Interviewer: The target is a bacterial addiction module toxin of the RelE/StbE family: MRKIEHTGQFKRDYKRETKGPHRQTLQSDFVAIVTALAHDQVLADKHHDHSLSGDWKDHRDCHVKPDLVLIYRKPDDNVLQLVRLGSHSELGL

The starting nanobody is: QVQLVETGGGLVQTGGSLRLSCKASGRTSSTDAIGWFRQAPGKERDFVAKIRLSSGSTTYADSVKGRFTISRDNASNMVYLLMNNLKPEDTAVYYCAANLILGLDSDDPVFFNYWGQGTQVTVSS

In silico complex, binder last:
Amino acid sequence: MRKIEHTGQFKRDYKRETKGPHRQTLQSDFVAIVTALAHDQVLADKHHDHSLSGDWKDHRDCHVKPDLVLIYRKPDDNVLQLVRLGSHSELGL
Amino acid sequence: QVQLVETGGGLVQTGGSLRLSCKASGRTSSTDAIGWFRQAPGKERDFVAKIRLSSGSTTYADSVKGRFTISRDNASNMVYLLMNNLKPEDTAVYYCAANLILGLDSDDPVFFNYWGQGTQVTVSS
């Protein structure tokens, strides 16, 4: 299982989302996806896991919920880095 | 799904010692870490210490390093906080908390998903 790290911005994003419209299910949905990613498991199709480009080169996007996006990266074989969490609008996507 | 119960709080003199206990029950197999936080009146919850259940690895806030020791009994799902050389500024409600995000290396309370009801520690001068 990969070591999970996060950015300072992710921490702020997560705090915001604990008070937002997803607060009731955030913990369970988020833990399930992050656990799968840390074990290098393939996410179900509904999560739309895919590579990003441009400013997000070397990052990936997956949907915790239809309009709740996790931006993450795997900088090496041993780390999962959580970079951003938010709606498409919040993240400029 | 994880229930946490703190015991062991009380009144103690400056320089004294106290041991807090946290009983974890329920679906603890998905728990990555158990930690202690404290909240003084009018303040936010501050990190005190945590122990990762898989490795026994420990982390302490700078303010308690060398005075407090966190430990775990794997067989009983008990986590202990031994507090030595207590000071009046250690006075707070102490909370046991569980982090379910496996492998997450953070001591921010936002990432701890389950919390006990708290136990009061009062250090008299």
């Amino acid at each position: 299982m990969r070591k999970i790290e996060h950015t300072g911005q992710f921490k702020r994003d997560y705090k915001r989302e604990t008070k937002g419209p997803h607060r009731q299910t955030l913990q369970s949905d988020f833990v399930a996806i992050v656990t799968a990613l840390a074990h290098d498991q393939v996410l179900a199709d509904k999560h739309h896991d895919h590579s990003l480009s441009g400013d997000w080169k070397d990052h990936r996007d997956c949907h915790v919920k239809p309009d709740l996006v996790l931006i993450y990266r795997k900088p090496d074989d041993n780390v999962l880095q959580l970079v951003r969490l938010g709606s498409h609008s919040e993240l400029g996507l | 799904q994880v229930q946490l119960v703190e015991t062991g709080g009380g009144l103690v003199q400056t320089g004294g010692s106290l041991r807090l206990s946290c009983k974890a029950s329920g679906r603890t197999s998905s728990t990555d870490a158990i930690g202690w936080f404290r909240q003084a009146p009018g303040k936010e919850r501050d990190f005190v210490a945590k122990i990762r259940l898989s490795s026994g690895s420990t982390t302490y806030a700078d303010s308690v390093k060398g005075r407090f020791t966190i430990s775990r009994d794997n067989a009983s799902n008990m986590v202990y906080l031994l507090m030595n050389n207590l000071k009046p500024e250690d006075t707070a409600v102490y909370y046991c908390a569980a982090n379910l995000i496996l492998g997450l290396d953070s001591d921010d309370p936002v990432f701890f998903n389950y919390w006990g009801q708290g136990t009061q520690v009062t250090v008299s001068s």

Designer: All structures and binding outcomes here are computed predictions, not measurements.

Interviewer: Numbering each chain sequentially, the first candidate is L104H in the binder's CDR3 loop, where leucine rests against target I4. What happens?

Designer: Computed binding goes down, and the model cannot place the binder reliably. Polar histidine is probably a poor partner for that greasy isoleucine.

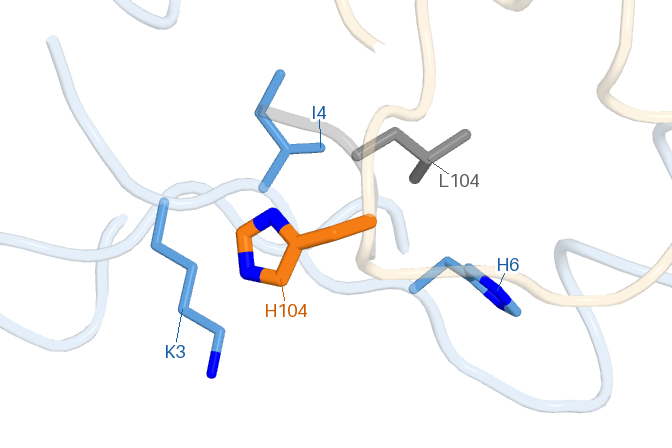
L104H overlaid on the earlier pose, with the old side chain gray, the new one orange, and target K3, I4 and H6 blue. These views use one predicted model apiece and draw its polar contacts as dashes; the description keeps to bonds found in a majority of the models.

Interviewer: What about G103I/S106N/F111W? In the binder, G103 makes a backbone hydrogen bond with target I4, S106 grazes target H6, and F111 nestles among target H6, F10, K11 and Y14.

Designer: Predicted binding is weaker, with no dependable pose. Tryptophan may crowd the phenylalanine's site, but any of the three could be responsible.

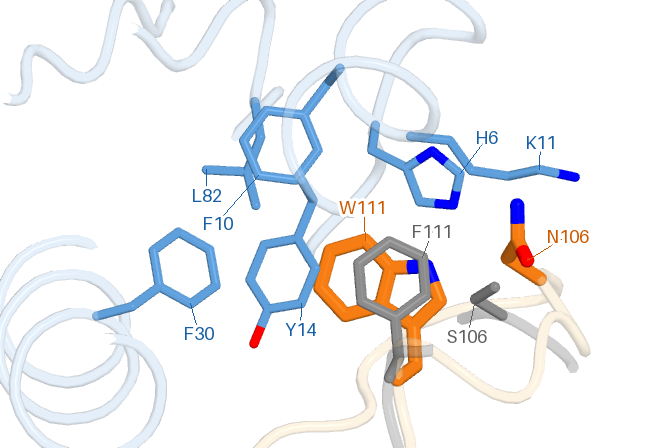
F111W and S106N on the earlier pose, with target H6, F10, K11 and Y14.

Interviewer: And L102P, where the binder's leucine touches target M1?

Designer: It is predicted to be harmless, though no improvement, so it isn't kept. Proline still touches M1, and binder Y114 gains a hydrogen bond to target Q27. The loop apparently accommodates the rigid ring.

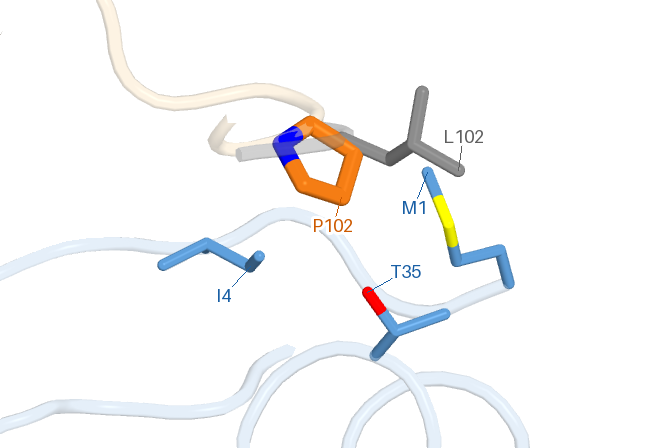
L102P near target M1, I4 and T35.

Interviewer: Suppose that same leucine beside target M1 becomes valine, L102V?

Designer: Computed binding holds level, and leucine stays. Valine also reaches M1, suggesting that a smaller nonpolar side chain suffices.

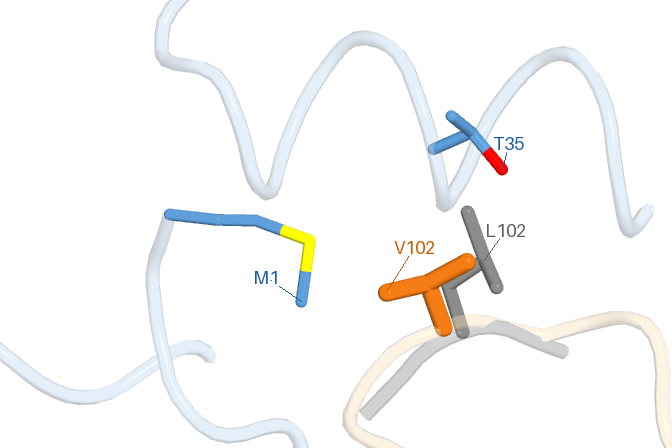
L102V near target M1 and T35.

Interviewer: Binder D105 forms a backbone hydrogen bond with target I4. How does D105F fare?

Designer: That is a predicted loss, and the pose becomes uncertain. A backbone bond needs no particular side chain, but the large nonpolar ring may fit awkwardly against this target strand.

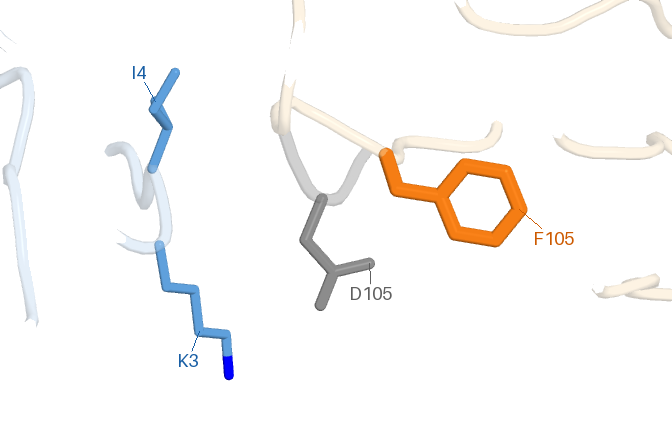
D105F beside target K3 and I4.

Interviewer: Take D105S/D108E/F111P. Besides D105's bond to target I4 and F111's contacts around target F10 and Y14, this involves binder D108, which forms salt bridges with target K11 and K15.

Designer: Predicted binding is much weaker, and no reliable complex emerges. Glutamate keeps the charge, whereas proline removes an aromatic ring and constrains the backbone. That makes F111P a suspect, though it isn't isolated.

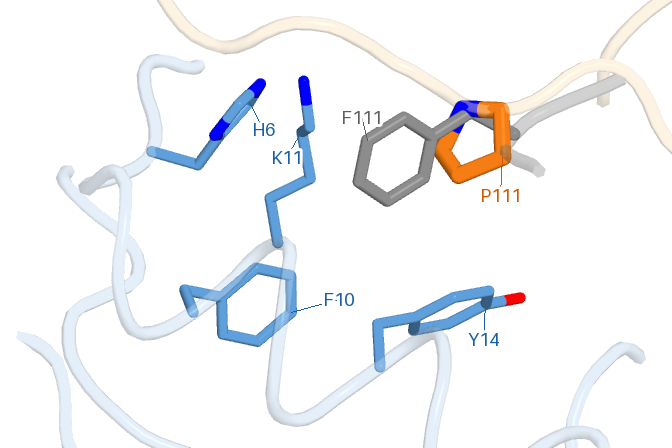
F111P on the earlier pose, with target H6, F10, K11 and Y14.

Interviewer: Binder I101 lies against F30 and V31 on a target helix. What does I101S do?

Designer: It is predicted to be harmful, leaving the binder's placement in doubt. Small, polar serine probably cannot cover that hydrophobic patch.

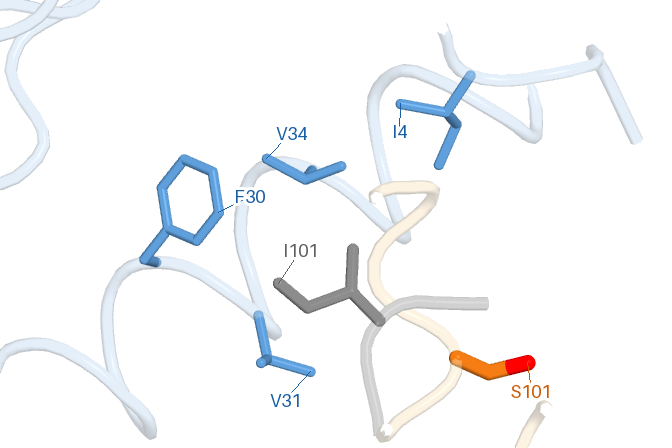
I101S on the earlier pose, with target I4, F30, V31 and V34.

Interviewer: How about D105H, at the aspartate whose backbone pairs with target I4?

Designer: Predicted binding is about the same, so it isn't adopted. Histidine keeps the backbone bond and touches target K3, while binder S106 gains a hydrogen bond to target H6. The negative charge appears dispensable here.

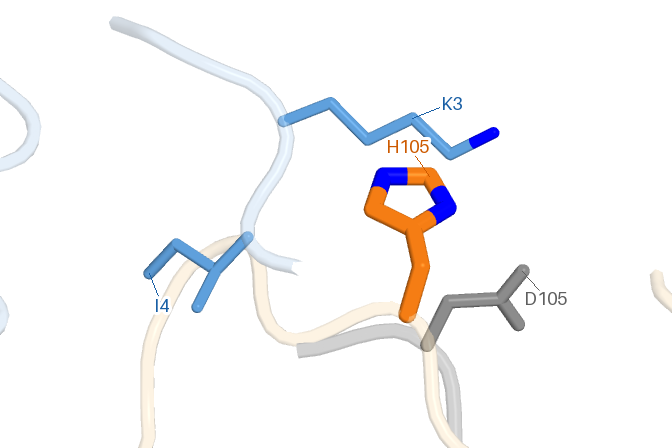
D105H beside target K3 and I4.

Interviewer: And F111I alone, replacing the binder's ring among target H6, F10, K11 and Y14?

Designer: Computed binding drops, without a trustworthy pose. Hydrophobicity alone seems insufficient, as this partly aromatic site probably suits a flat ring.

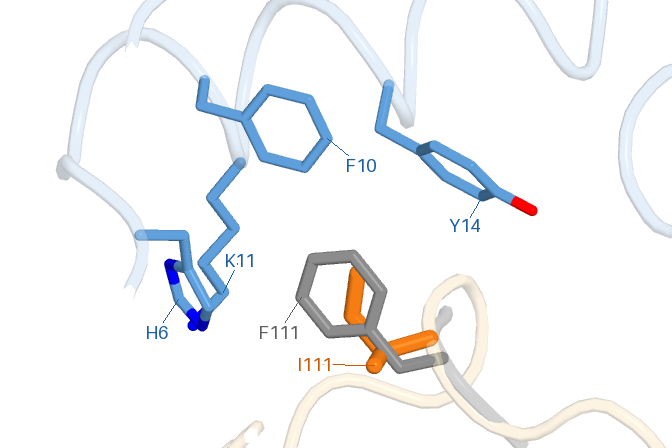
F111I among target H6, F10, K11 and Y14.

Interviewer: Consider L102P/G103Y/D105I. The binder's leucine touches target M1, and the other two make backbone bonds with target I4.

Designer: Computed binding goes up, and this becomes the working design. Both backbone bonds persist. P102 touches target M1, I4 and T35, Y103 meets M1, and I105 meets target E5. Binder S106 bonds to target H6, though binder I101 leaves target V31. Broader packing around the strand plausibly helps. Proline alone was neutral, and neither other change is isolated.

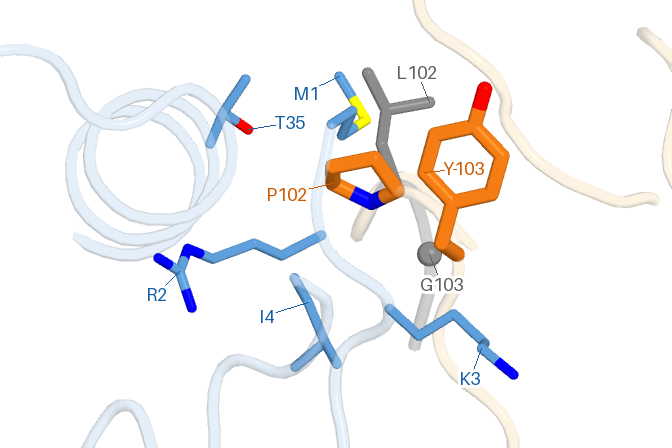
L102P and G103Y with target M1, R2, K3, I4 and T35.

Interviewer: From there, what of L104M/I105F/Y114D? Binder L104 touches target I4, I105 pairs with I4 and contacts target E5, and Y114 brushes target Q27.

Designer: Together they are predicted to be harmful, and the pose is unresolved. Phenylalanine at 105 was also unfavorable alone, so it may contribute, but the others aren't cleared.

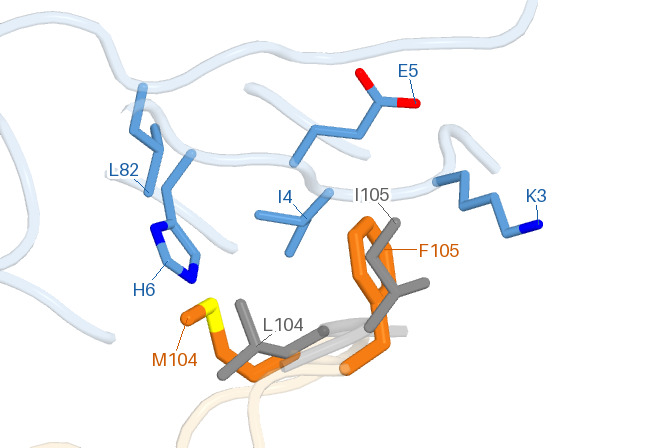
I105F and L104M with target K3, I4, E5, H6 and L82.

Interviewer: What about P102T, where the binder's proline sits against target M1, I4 and T35?

Designer: Predicted binding weakens, with no settled placement. Leucine, valine and proline were interchangeable earlier, so threonine's polar hydroxyl may be unwelcome, or the altered loop may now depend on proline's stiffness.

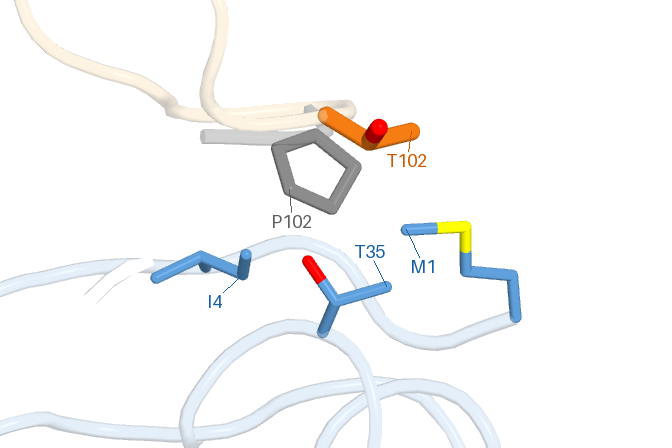
P102T near target M1, I4 and T35.

Interviewer: Binder S54, in CDR2, has no consistent contact with the target. What comes of S54R?

Designer: A predicted gain, which is carried forward. Arginine makes no lasting contact either. Binder Y103 gains a hydrogen bond to target H39, while binder P102 and V110 lose touch with target M1 and Y14, respectively. Any effect is presumably indirect.

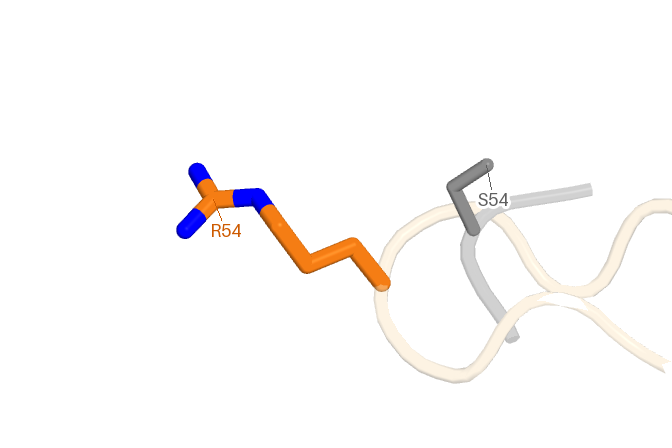
S54R, with no target residue close enough to draw.

Interviewer: And D107N, at a CDR3 position that also lacks steady target contact?

Designer: Predicted binding is stronger, so it joins the working design. Asparagine removes a negative charge but finds no regular partner on the target. The contacts don't explain the gain.

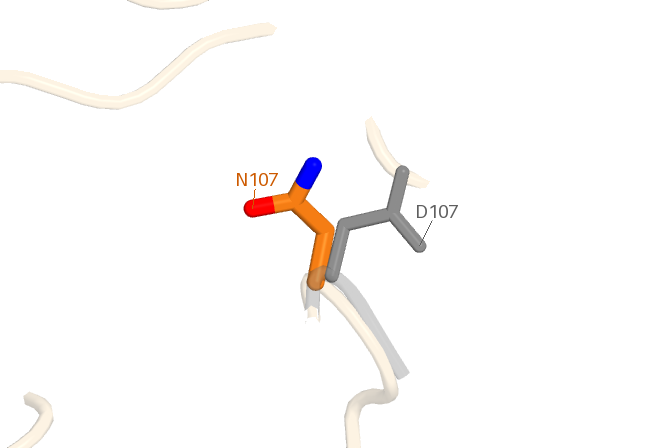
D107N, with no target residue near enough to show.

Interviewer: How does P102I/Y103G/I105D do? Binder P102 now touches target T35, Y103 touches target M1, I105 touches target K3 and E5, and the latter two binder residues pair with target I4's backbone.

Designer: It brings a large predicted loss. I102 reaches target M1, but G103 only skims I4 and D105 only skims target H6. Both backbone bonds vanish, as does binder S106's bond to H6. New contacts, including binder D108's salt bridge to target K15, don't compensate. The loop probably slips off the strand, although the starting design held it with this same glycine and aspartate, so context matters.

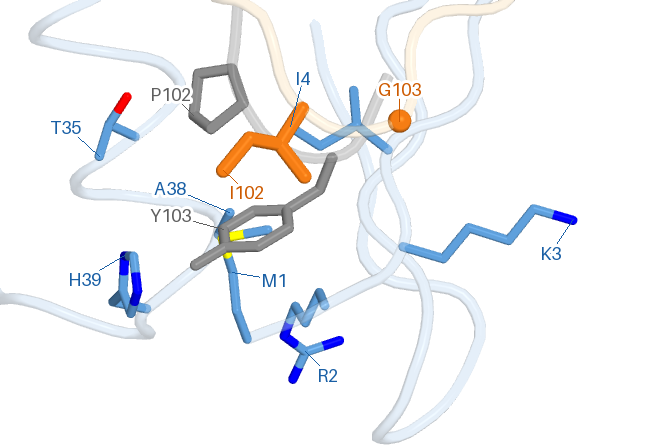
Y103G and P102I with target M1, I4, T35, A38 and H39.

Interviewer: What about I101L, where the binder's isoleucine contacts target F30?

Designer: Computed binding falls. Leucine touches target F30, V31 and V34, yet binder Y114 loses its hydrogen bond to target Q27. Its different branching may nudge the loop, so wider contact need not mean a better fit.

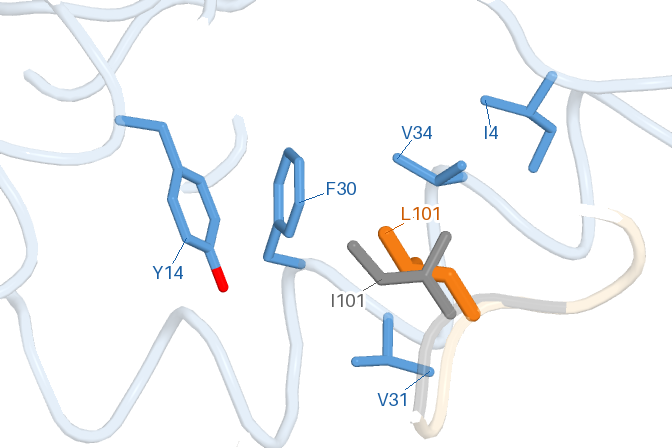
I101L with target I4, Y14, F30, V31 and V34.

Interviewer: Binder N99, in CDR3, makes no sustained contact with the target. What does N99L give?

Designer: Computed binding rises sharply, and the change is kept. Leucine has no steady target contact either, but binder Y103 now reaches target A38, and a hydrogen bond from binder N113 to target Y14 disappears. Leucine might support the loop from within, though the contacts don't establish that.

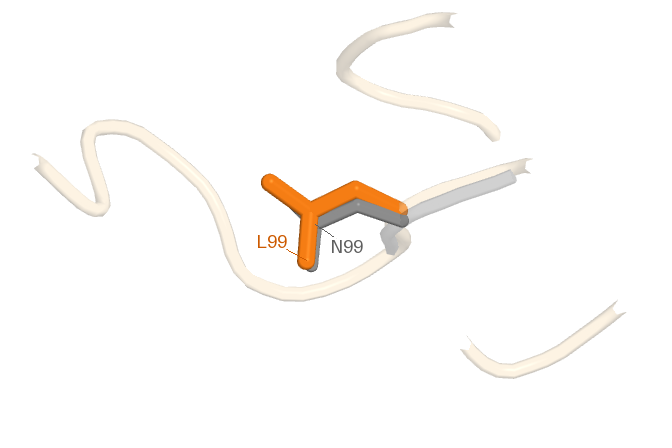
N99L, with no target residue within drawing range.

Interviewer: Which design comes out best overall?

Designer: The one carrying S54R/N99L/L102P/G103Y/D105I/D107N. Its predicted binding is far stronger than the starting design's, and its interface is modelled with confidence.

Its sequence is: QVQLVETGGGLVQTGGSLRLSCKASGRTSSTDAIGWFRQAPGKERDFVAKIRLRSGSTTYADSVKGRFTISRDNASNMVYLLMNNLKPEDTAVYYCAALLIPYLISNDPVFFNYWGQGTQVTVSS

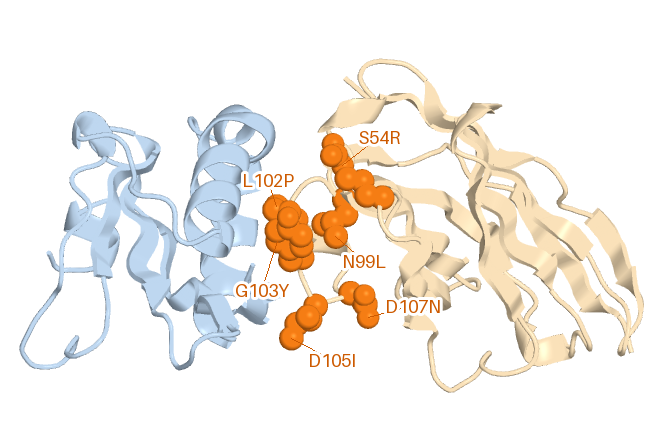
The final complex, with the target pale blue, the binder pale orange, and side chains that differ from the start as orange spheres.

Interviewer: So what does this target want from a binder?

Designer: The predictions favor a CDR3 that runs along the target's first strand, with binder positions 103 and 105 making backbone bonds to target I4. Around that pairing they favor nonpolar or aromatic side chains: P102 against target T35, Y103 against target M1, A38 and H39, L104 against target I4, and I105 against target K3 and E5. The favored anchors on the target's helices are isoleucine at 101, against Y14 and F30, and phenylalanine at 111, among H6, F10, K11 and Y14.

Polar contacts complete the modelled interface, with binder S106, D108 and Y114 meeting target H6, K11 and Q27, respectively. Without steady contact of their own, binder R54, L99 and N107 also improve predicted binding.

The predictions disfavor the polar replacements tried at 101, 102 and 104, leucine at 101, phenylalanine at 105, giving up phenylalanine at 111, and combinations that break the backbone pairing.